Student: What is the target, and where is the binder meant to sit?

Tutor: It is an EF-hand domain-containing protein from the fungal family Neocallimastigaceae, or possibly one domain of it. The site is mostly helical, with hydrophobic side chains bordered by polar and acidic ones. All structures and outcomes here are computed, not measured.

Student: The target's sequence is: MATRAPISFLKPDGTLTDKLCHLLKEIFITFDKDQDGVLSREELKHYFSILSGVQLSEESLDLTMLMISGNIIGFTLTDFFSFYEYQTHHYYNETMKDLSRLYNQKTIQERLFT

The starting 71-residue minibinder is: SVFANAFKSPRMQRIFLENLKEILRKALPNASEEEIEELYNEFKRLLEENGSIEEAIKEIVRKLIKLMEEQ

Co-folded model of the target and the binder:
């Protein structure tokens, strides 16, 4: 199993590339229905349920939010980036799967892989 | 997303445990370092004594949320 994320996903310092951040910001804005700069707990539950295809348990959401943001209220854009840094660092195929569910492959290729 | 069943994943369990003290600091910003260390040791004992790491982490998360509500 390849455990290293492509250079299109993470910079050498382990943070997200600008290209990936731009795609993730579009996703964040799409799911932030109130446009208040925070994905609420309910919006995150919806988001992760769509991407996984199953209903996310309250406890799994609690664990995830505590690990990433230190609260159970919501994700700022910075928290959303931190989540994807974590997932991409440890499970980069899951990040590619998330993008593939939300964007067609041509868009991913053109915007992320140049 | 890999996080849909995070409690069952050995890798997620390891990541949670390796970062537990920092998670406590973020969740309880008003707690002293002594209080954080005491909670960390309590939660570590719970993990060692429980027959299921998954159930121990669930209990730790529940306890942490209750403490956060008290802050």
């Amino acid at each position: 199993m390849a455990t290293r994320a492509p250079i299109s996903f993470l910079k050498p310092d382990g943070t997200l590339t600008d290209k990936l951040c731009h795609l993730l910001k579009e996703i964040f804005i799409t799911f932030d229905k109130d446009q208040d700069g925070v994905l609420s707990r309910e919006e995150l539950k919806h988001y992760f349920s769509i991407l996984s295809g199953v209903q996310l348990s309250e406890e799994s959401l609690d664990l995830t939010m505590l690990m990433i943001s230190g609260n159970i209220i919501g994700f700022t854009l910075t928290d959303f980036f931190s989540f994807y840094e974590y997932q991409t660092h440890h499970y980069y195929n899951e990040t590619m799967k998330d993008l593939s569910r939300l964007y067609n492959q041509k868009t991913i290729q053109e915007r992320l892989f140049t | 997303s890999v996080f849909a069943n995070a409690f069952k994943s050995p890798r997620m369990q390891r990541i949670f445990l390796e970062n537990l003290k920092e998670i406590l600091r973020k969740a309880l910003p008003n707690a002293s370092e002594e209080e954080i260390e005491e909670l960390y040791n309590e939660f570590k004992r719970l993990l060692e004594e429980n027959g299921s790491i998954e159930e121990a982490i669930k209990e730790i998360v529940r306890k942490l949320i209750k403490l956060m509500e008290e802050q």

How do they meet?

Tutor: Binder helices 1, 2 and 4 lie against the target, around its Leu63, Leu66 and Met67. Each round mutates the best design so far and is compared with it. Mutated residues are always the binder's, and the partners they touch are the target's.

Student: First come Asn5 to His and Val61 to Phe. Asn5 grazes Ser60; Val61 rests on Leu66. Do they help or harm binding?

Tutor: They harm predicted binding greatly. No reliable complex emerges. A ring at 61 may crowd the interface, though His5 could contribute.

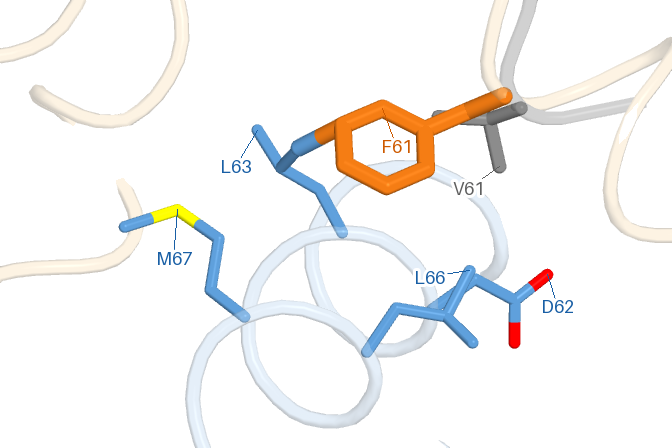
Val61 to Phe near target Leu63 and Leu66, with old side chains gray, new ones orange and target residues blue. Each close-up shows one of several predicted models, with close polar atoms joined by dashes; some don't hold up in repeat predictions, and the text doesn't count them.

Student: Phe3, against Thr64 and Phe83, goes to Met, and Leu64, against Leu66, to Lys. How does that fare?

Tutor: Far worse in the prediction, with no dependable placement. Lys64 may put a charge where the target offers only hydrocarbon.

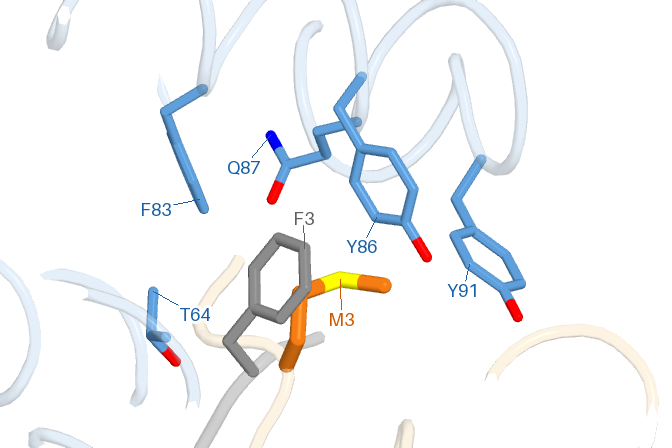
Phe3 to Met near target Thr64 and Phe83.

Student: Phe7 to Met and Phe16 to Leu: good idea or bad? Phe7 touches Glu59, Ser60 and Leu63; Phe16 touches Leu63 and Met67.

Tutor: Bad; predicted binding drops sharply. Met7 keeps its partners, but Leu16 loses its hold, suggesting that the ring's reach matters.

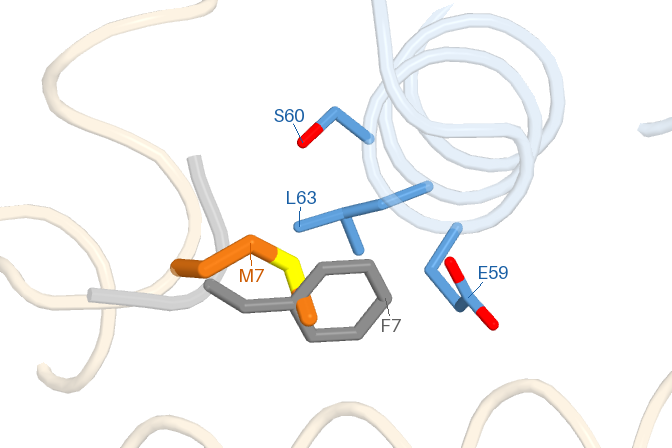
Phe7 to Met near target Glu59, Ser60 and Leu63.

Student: Ala6 brushes Ser60 and Leu63. Arg11 hydrogen-bonds to His90's backbone and leans on Tyr91. Would Ala6 to Val with Arg11 to Glu beat the best design so far?

Tutor: Most likely, yes, and both carry forward. Val6 settles against Ser60 and Leu63, perhaps filling spare room, while Glu11 hydrogen-bonds to His90 and stays on Tyr91. Either could be responsible.

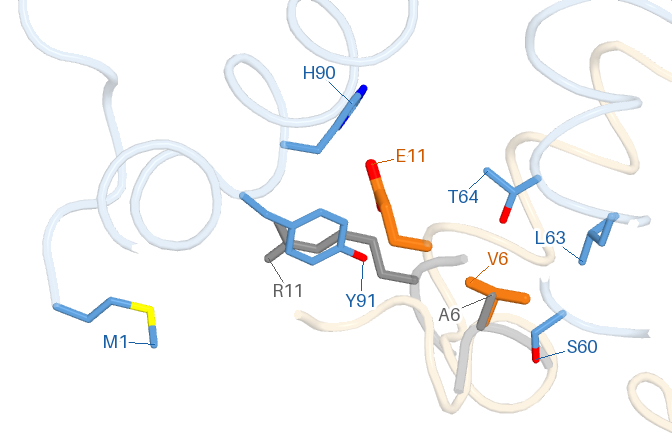
Arg11 to Glu and Ala6 to Val near target Ser60, Leu63, His90 and Tyr91.

Student: Ile57 now touches Leu63, and Arg62 forms a salt bridge with Glu59. Do Ile57 to Lys and Arg62 to Pro enhance binding?

Tutor: No, they greatly reduce predicted binding. Lys57 turns to Glu59 and Ser60, Pro62 loses the bridge, and binder Val6 lifts away. Proline, lacking a backbone NH, may distort helix 4.

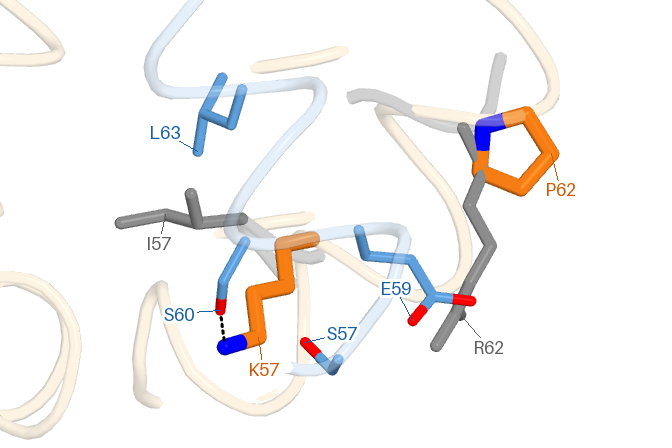
Ile57 to Lys and Arg62 to Pro near target Glu59, Ser60 and Leu63, with the old binder laid onto the new pose.

Student: Should I order Phe7 to Leu with Met12 to Leu? Phe7 lies on Glu59, Ser60 and Leu63; Met12 on Met67, Tyr86 and Tyr91.

Tutor: Predicted binding improves, so both stay. Leu7 keeps Glu59 and Leu63, Leu12 keeps only Tyr86, and binder Phe3 gains Tyr86. The contacts don't readily explain the improvement.

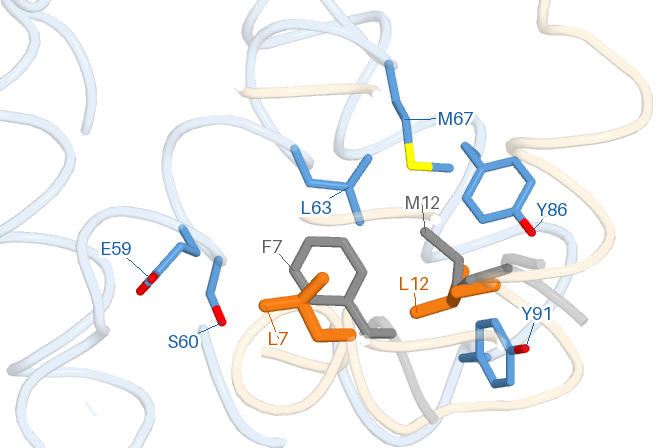
Phe7 to Leu and Met12 to Leu near target Leu63, Met67 and Tyr86.

Student: Do Phe16 to Val and Lys26 to Phe help or harm? Phe16 covers Leu63 and Met67; Lys26 lies along Ser69 and Gly70.

Tutor: They harm predicted binding badly. Val16 keeps its partners and Phe26 adds Ile68, but binder Leu12, Ile15 and Ile23 each lose packing. Helix 2 may sit less well.

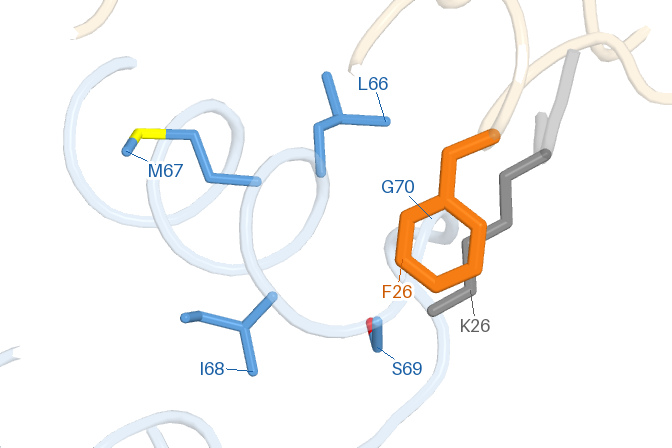
Lys26 to Phe near target Ile68, Ser69 and Gly70.

Student: How do Val2 to Pro and Ile15 to Phe fare? Val2 touches Tyr91 and makes a backbone hydrogen bond to Gln87; Ile15 touches Met67 and Tyr86.

Tutor: Better, as modelled, and both are kept. Pro2 gives up that bond and lies against Tyr91 and Glu94, while Phe15 keeps the same partners. Proline suits a helix's start, and phenylalanine offers a broader face; either might help.

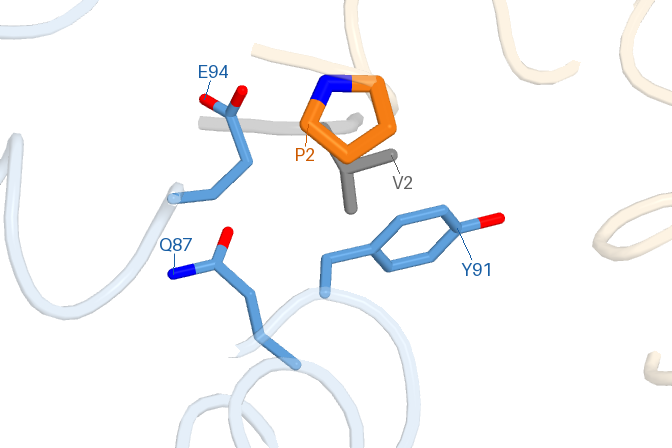
Val2 to Pro near target Gln87, Tyr91 and Glu94.

Student: Phe16 to His and Lys26 to Gln: good idea or bad? Phe16 still covers Leu63 and Met67. Lys26, beside Ser69 and Gly70, now hydrogen-bonds to Ile68's backbone.

Tutor: Bad; predicted binding plunges, leaving no trustworthy arrangement. Histidine may be too polar for that patch, and glutamine may replace lysine poorly.

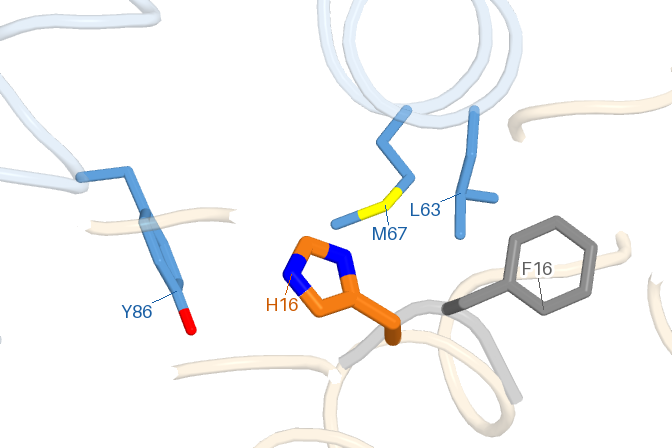
Phe16 to His near target Leu63 and Met67, with the variant laid onto the earlier design's pose.

Student: Would Ser9 to Asp with Glu69 to Lys come out ahead? Ser9 skims Tyr91; Glu69 has no lasting partner.

Tutor: Probably not; they'd be even, so neither is kept. Asp9 hydrogen-bonds to Tyr91 and Lys69 stays free. An exposed bond may gain little over bonding to water.

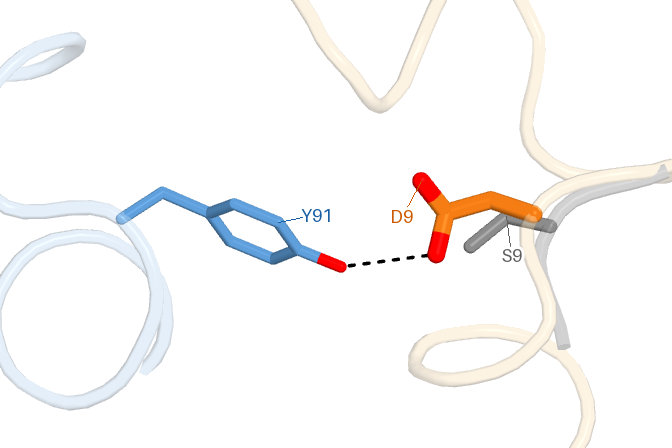
Ser9 to Asp near target Tyr91.

Student: Do Leu7 to Phe and Ile65 to Val enhance binding? Leu7 touches Glu59 and Leu63; Ile65 touches Asp62 and Ile72.

Tutor: No, predicted binding is essentially unaltered, and neither is adopted. Phe7 keeps both partners, Val65 only Ile72. This hints that Leu12 mattered more than Leu7 earlier, without isolating it.

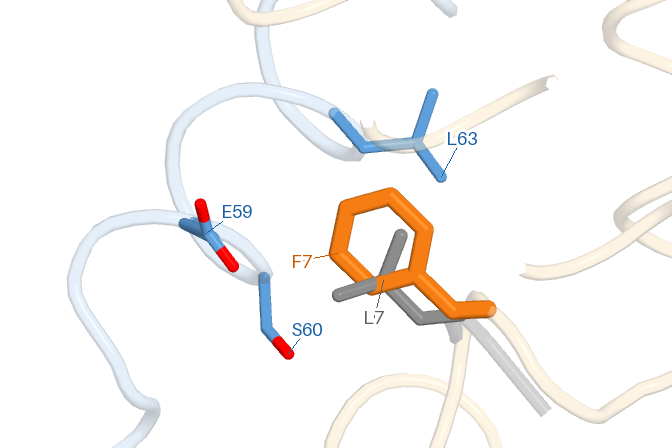
Leu7 to Phe near target Glu59 and Leu63.

Student: Is Ala4 to Val with Met68 to Ile worth ordering? Ala4 grazes Val54, Leu56 and Ser60; Met68 rests on Leu66 and Asn71.

Tutor: Expected binding is about the same, so the design stands. Val4 gains Val54 packing and a backbone hydrogen bond to Ser60, while Ile68 scarcely reaches Leu66. The effects may cancel.

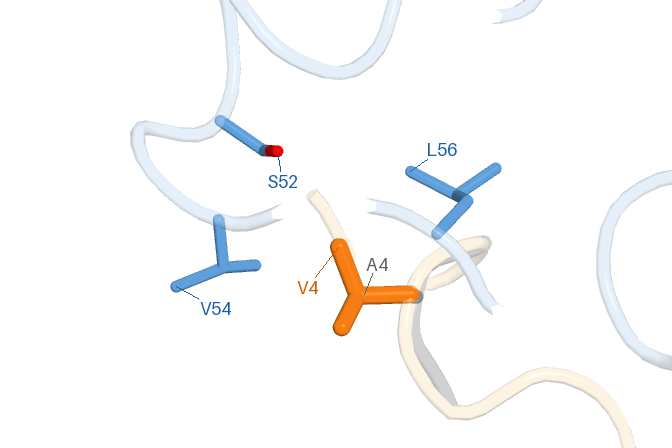
Ala4 to Val near target Val54 and Leu56.

Student: Lys58 pairs with Glu59, and Ile65 lies on Asp62 and Ile72. Do Lys58 to Arg and Ile65 to Glu help or harm?

Tutor: They do heavy harm in the prediction. Arg58 keeps the salt bridge, but Glu65 retains only Ile72, and binder Arg62 loses its bridge. Target Asp62 may repel the new acid.

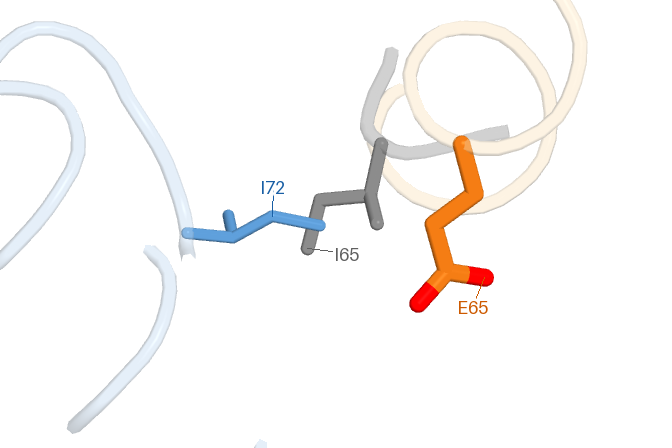
Ile65 to Glu near target Ile72, with the old binder laid onto the new pose.

Student: How do Leu12 to Met and Ala27 to Lys fare? Leu12 now touches Met67 and Tyr86; Ala27 skims Leu66 and Gly70.

Tutor: Far worse computationally, with no convincing complex. Earlier designs docked with Met12, so Lys27 may lack room.

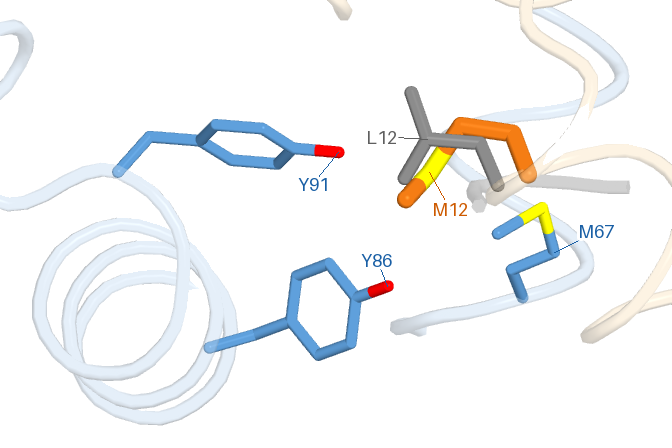
Leu12 to Met near target Met67 and Tyr86.

Student: Val6, on Ser60 and Leu63, goes to Leu, and Leu12, on Met67 and Tyr86, to Met. Good idea or bad?

Tutor: Bad; predicted binding falls steeply. Met12 keeps its partners, but Leu6 loses Ser60 and binder Phe16 loses Met67. Leu6 may be too long, though Met12 is common to both recent setbacks.

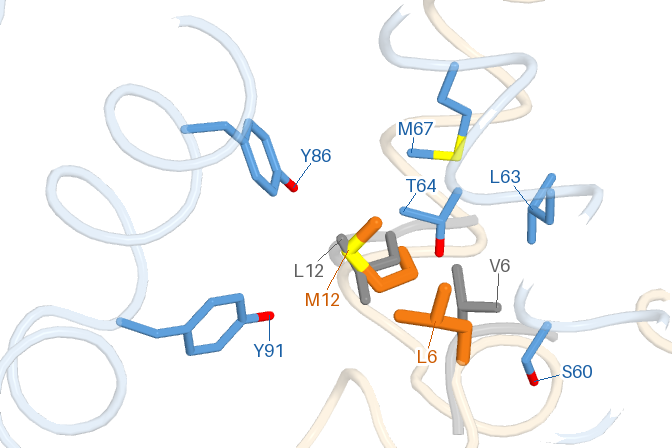
Val6 to Leu and Leu12 to Met near target Ser60, Leu63, Met67 and Tyr86.

Student: Would Ser1 to Lys with Ser9 to Glu win? Ser1 brushes Ser52, Gln87 and Glu94; Ser9 brushes Tyr91.

Tutor: Probably not; a predicted tie leaves the design unchanged. Lys1 touches Leu51 and Ser52 and forms salt bridges with Glu94 and Asp98; Glu9 only skims Tyr91. Bridges from a flexible terminus may be worth little.

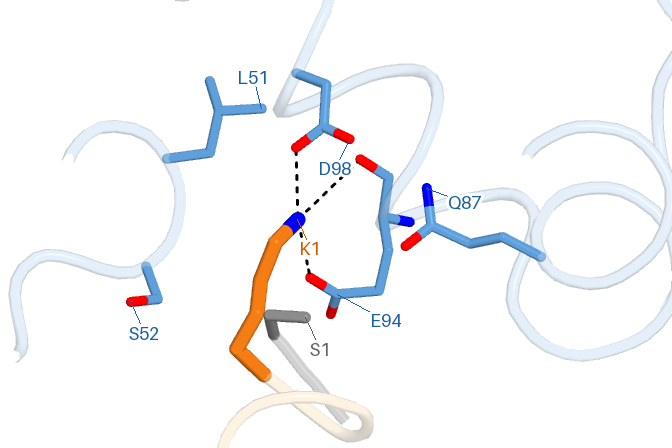
Ser1 to Lys near target Ser52, Glu94 and Asp98.

Student: Do Glu11 to Trp and Ala27 to Tyr enhance binding? Glu11 now leans on and hydrogen-bonds to Tyr91; Ala27 skims Leu66 and Gly70.

Tutor: No, predicted binding collapses, and the placement is uncertain. Position 27 again may lack room, though replacing Glu11 could also hurt.

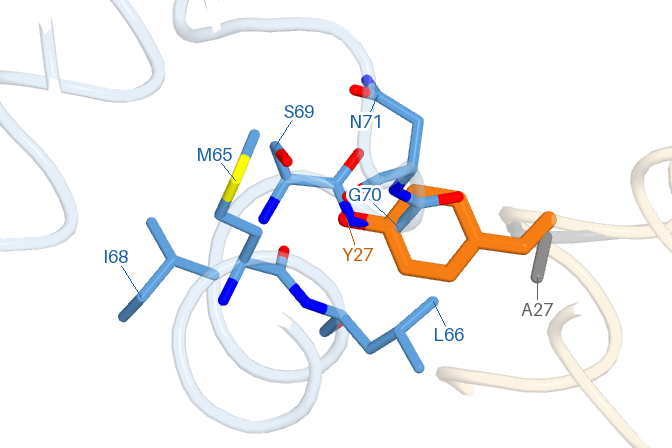
Ala27 to Tyr near target Leu66 and Gly70, with the variant laid onto the earlier design's pose.

Student: Should I order Lys26 to Arg with Val61 to Asp? Lys26 bonds to Ile68's backbone beside Ser69 and Gly70; Val61 rests on Leu66.

Tutor: Predicted binding is far worse, with no credible docking. Burying aspartate against leucine is probably costly, though Arg26 may share the blame.

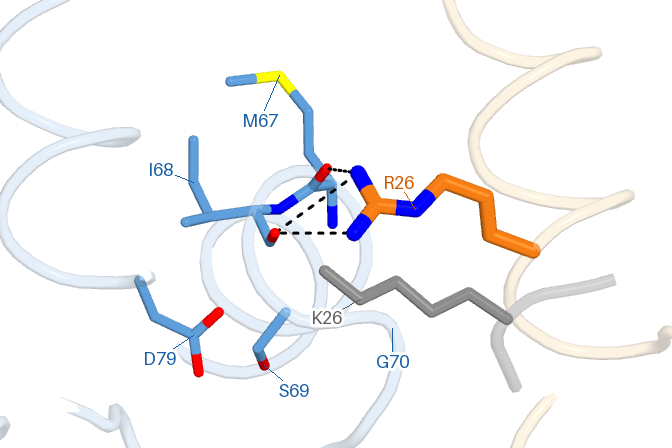
Lys26 to Arg near target Ile68, Ser69 and Gly70.

Student: Phe3 touches Thr64, Phe83 and Tyr86, and Arg62 pairs with Glu59. Do Phe3 to Val and Arg62 to Thr help or harm?

Tutor: Neither, as predicted, so they aren't kept. Val3 trades Tyr86 for Phe48 and Leu56, and both Thr62 and binder Lys58 lack the bridge to Glu59. The ring and bridges seem dispensable, pointing to other causes, such as Lys64 and Pro62, in earlier rounds.

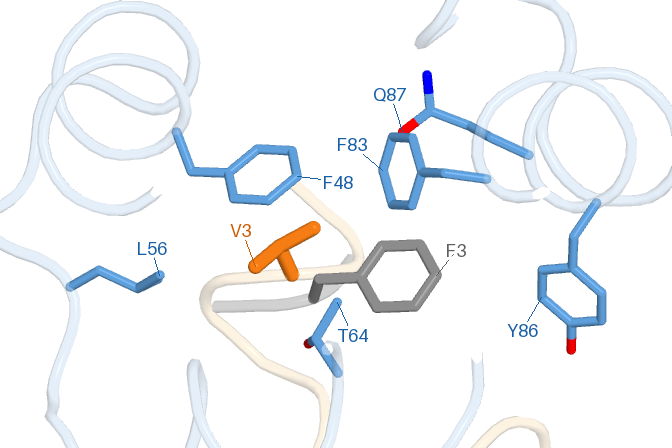
Phe3 to Val near target Phe48, Leu56, Thr64 and Phe83.

Student: Which design is best overall?

Tutor: The one combining Val2 to Pro, Ala6 to Val, Phe7 to Leu, Arg11 to Glu, Met12 to Leu and Ile15 to Phe. It has a confidently modelled interface and far better predicted binding than the start.

Its sequence is: SPFANVLKSPELQRFFLENLKEILRKALPNASEEEIEELYNEFKRLLEENGSIEEAIKEIVRKLIKLMEEQ

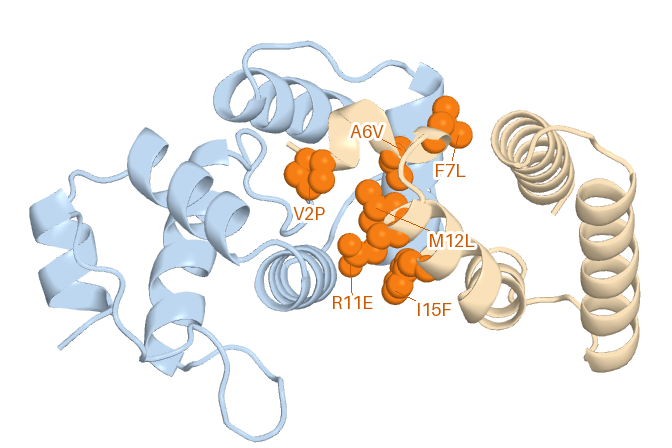
The final complex, with the target pale blue, the binder pale orange and side chains that differ from the start as orange spheres.

Student: So what does this target want?

Tutor: The predictions favor hydrophobic cover for its Leu63, Leu66, Met67 and Tyr86, supplied by binder Val6, Leu12, Phe15, Phe16, Ile23, Ile57, Val61 and Leu64. Binder position 3 takes Phe or Val, 7 takes Leu or Phe, and 65 takes Ile or Val. At the rim, they favor binder Pro2 and Glu11 beside target Tyr91, and binder Lys26 at the backbone of target Ile68, while salt bridges seem to add little.

Since mutations came in pairs, the warnings are inferences. On the binder, avoid replacing Phe16 or Lys26, enlarging Val6, Ala27 or Val61, restoring Met12, putting charges at 57, 61, 64 or 65, or placing proline inside helix 4.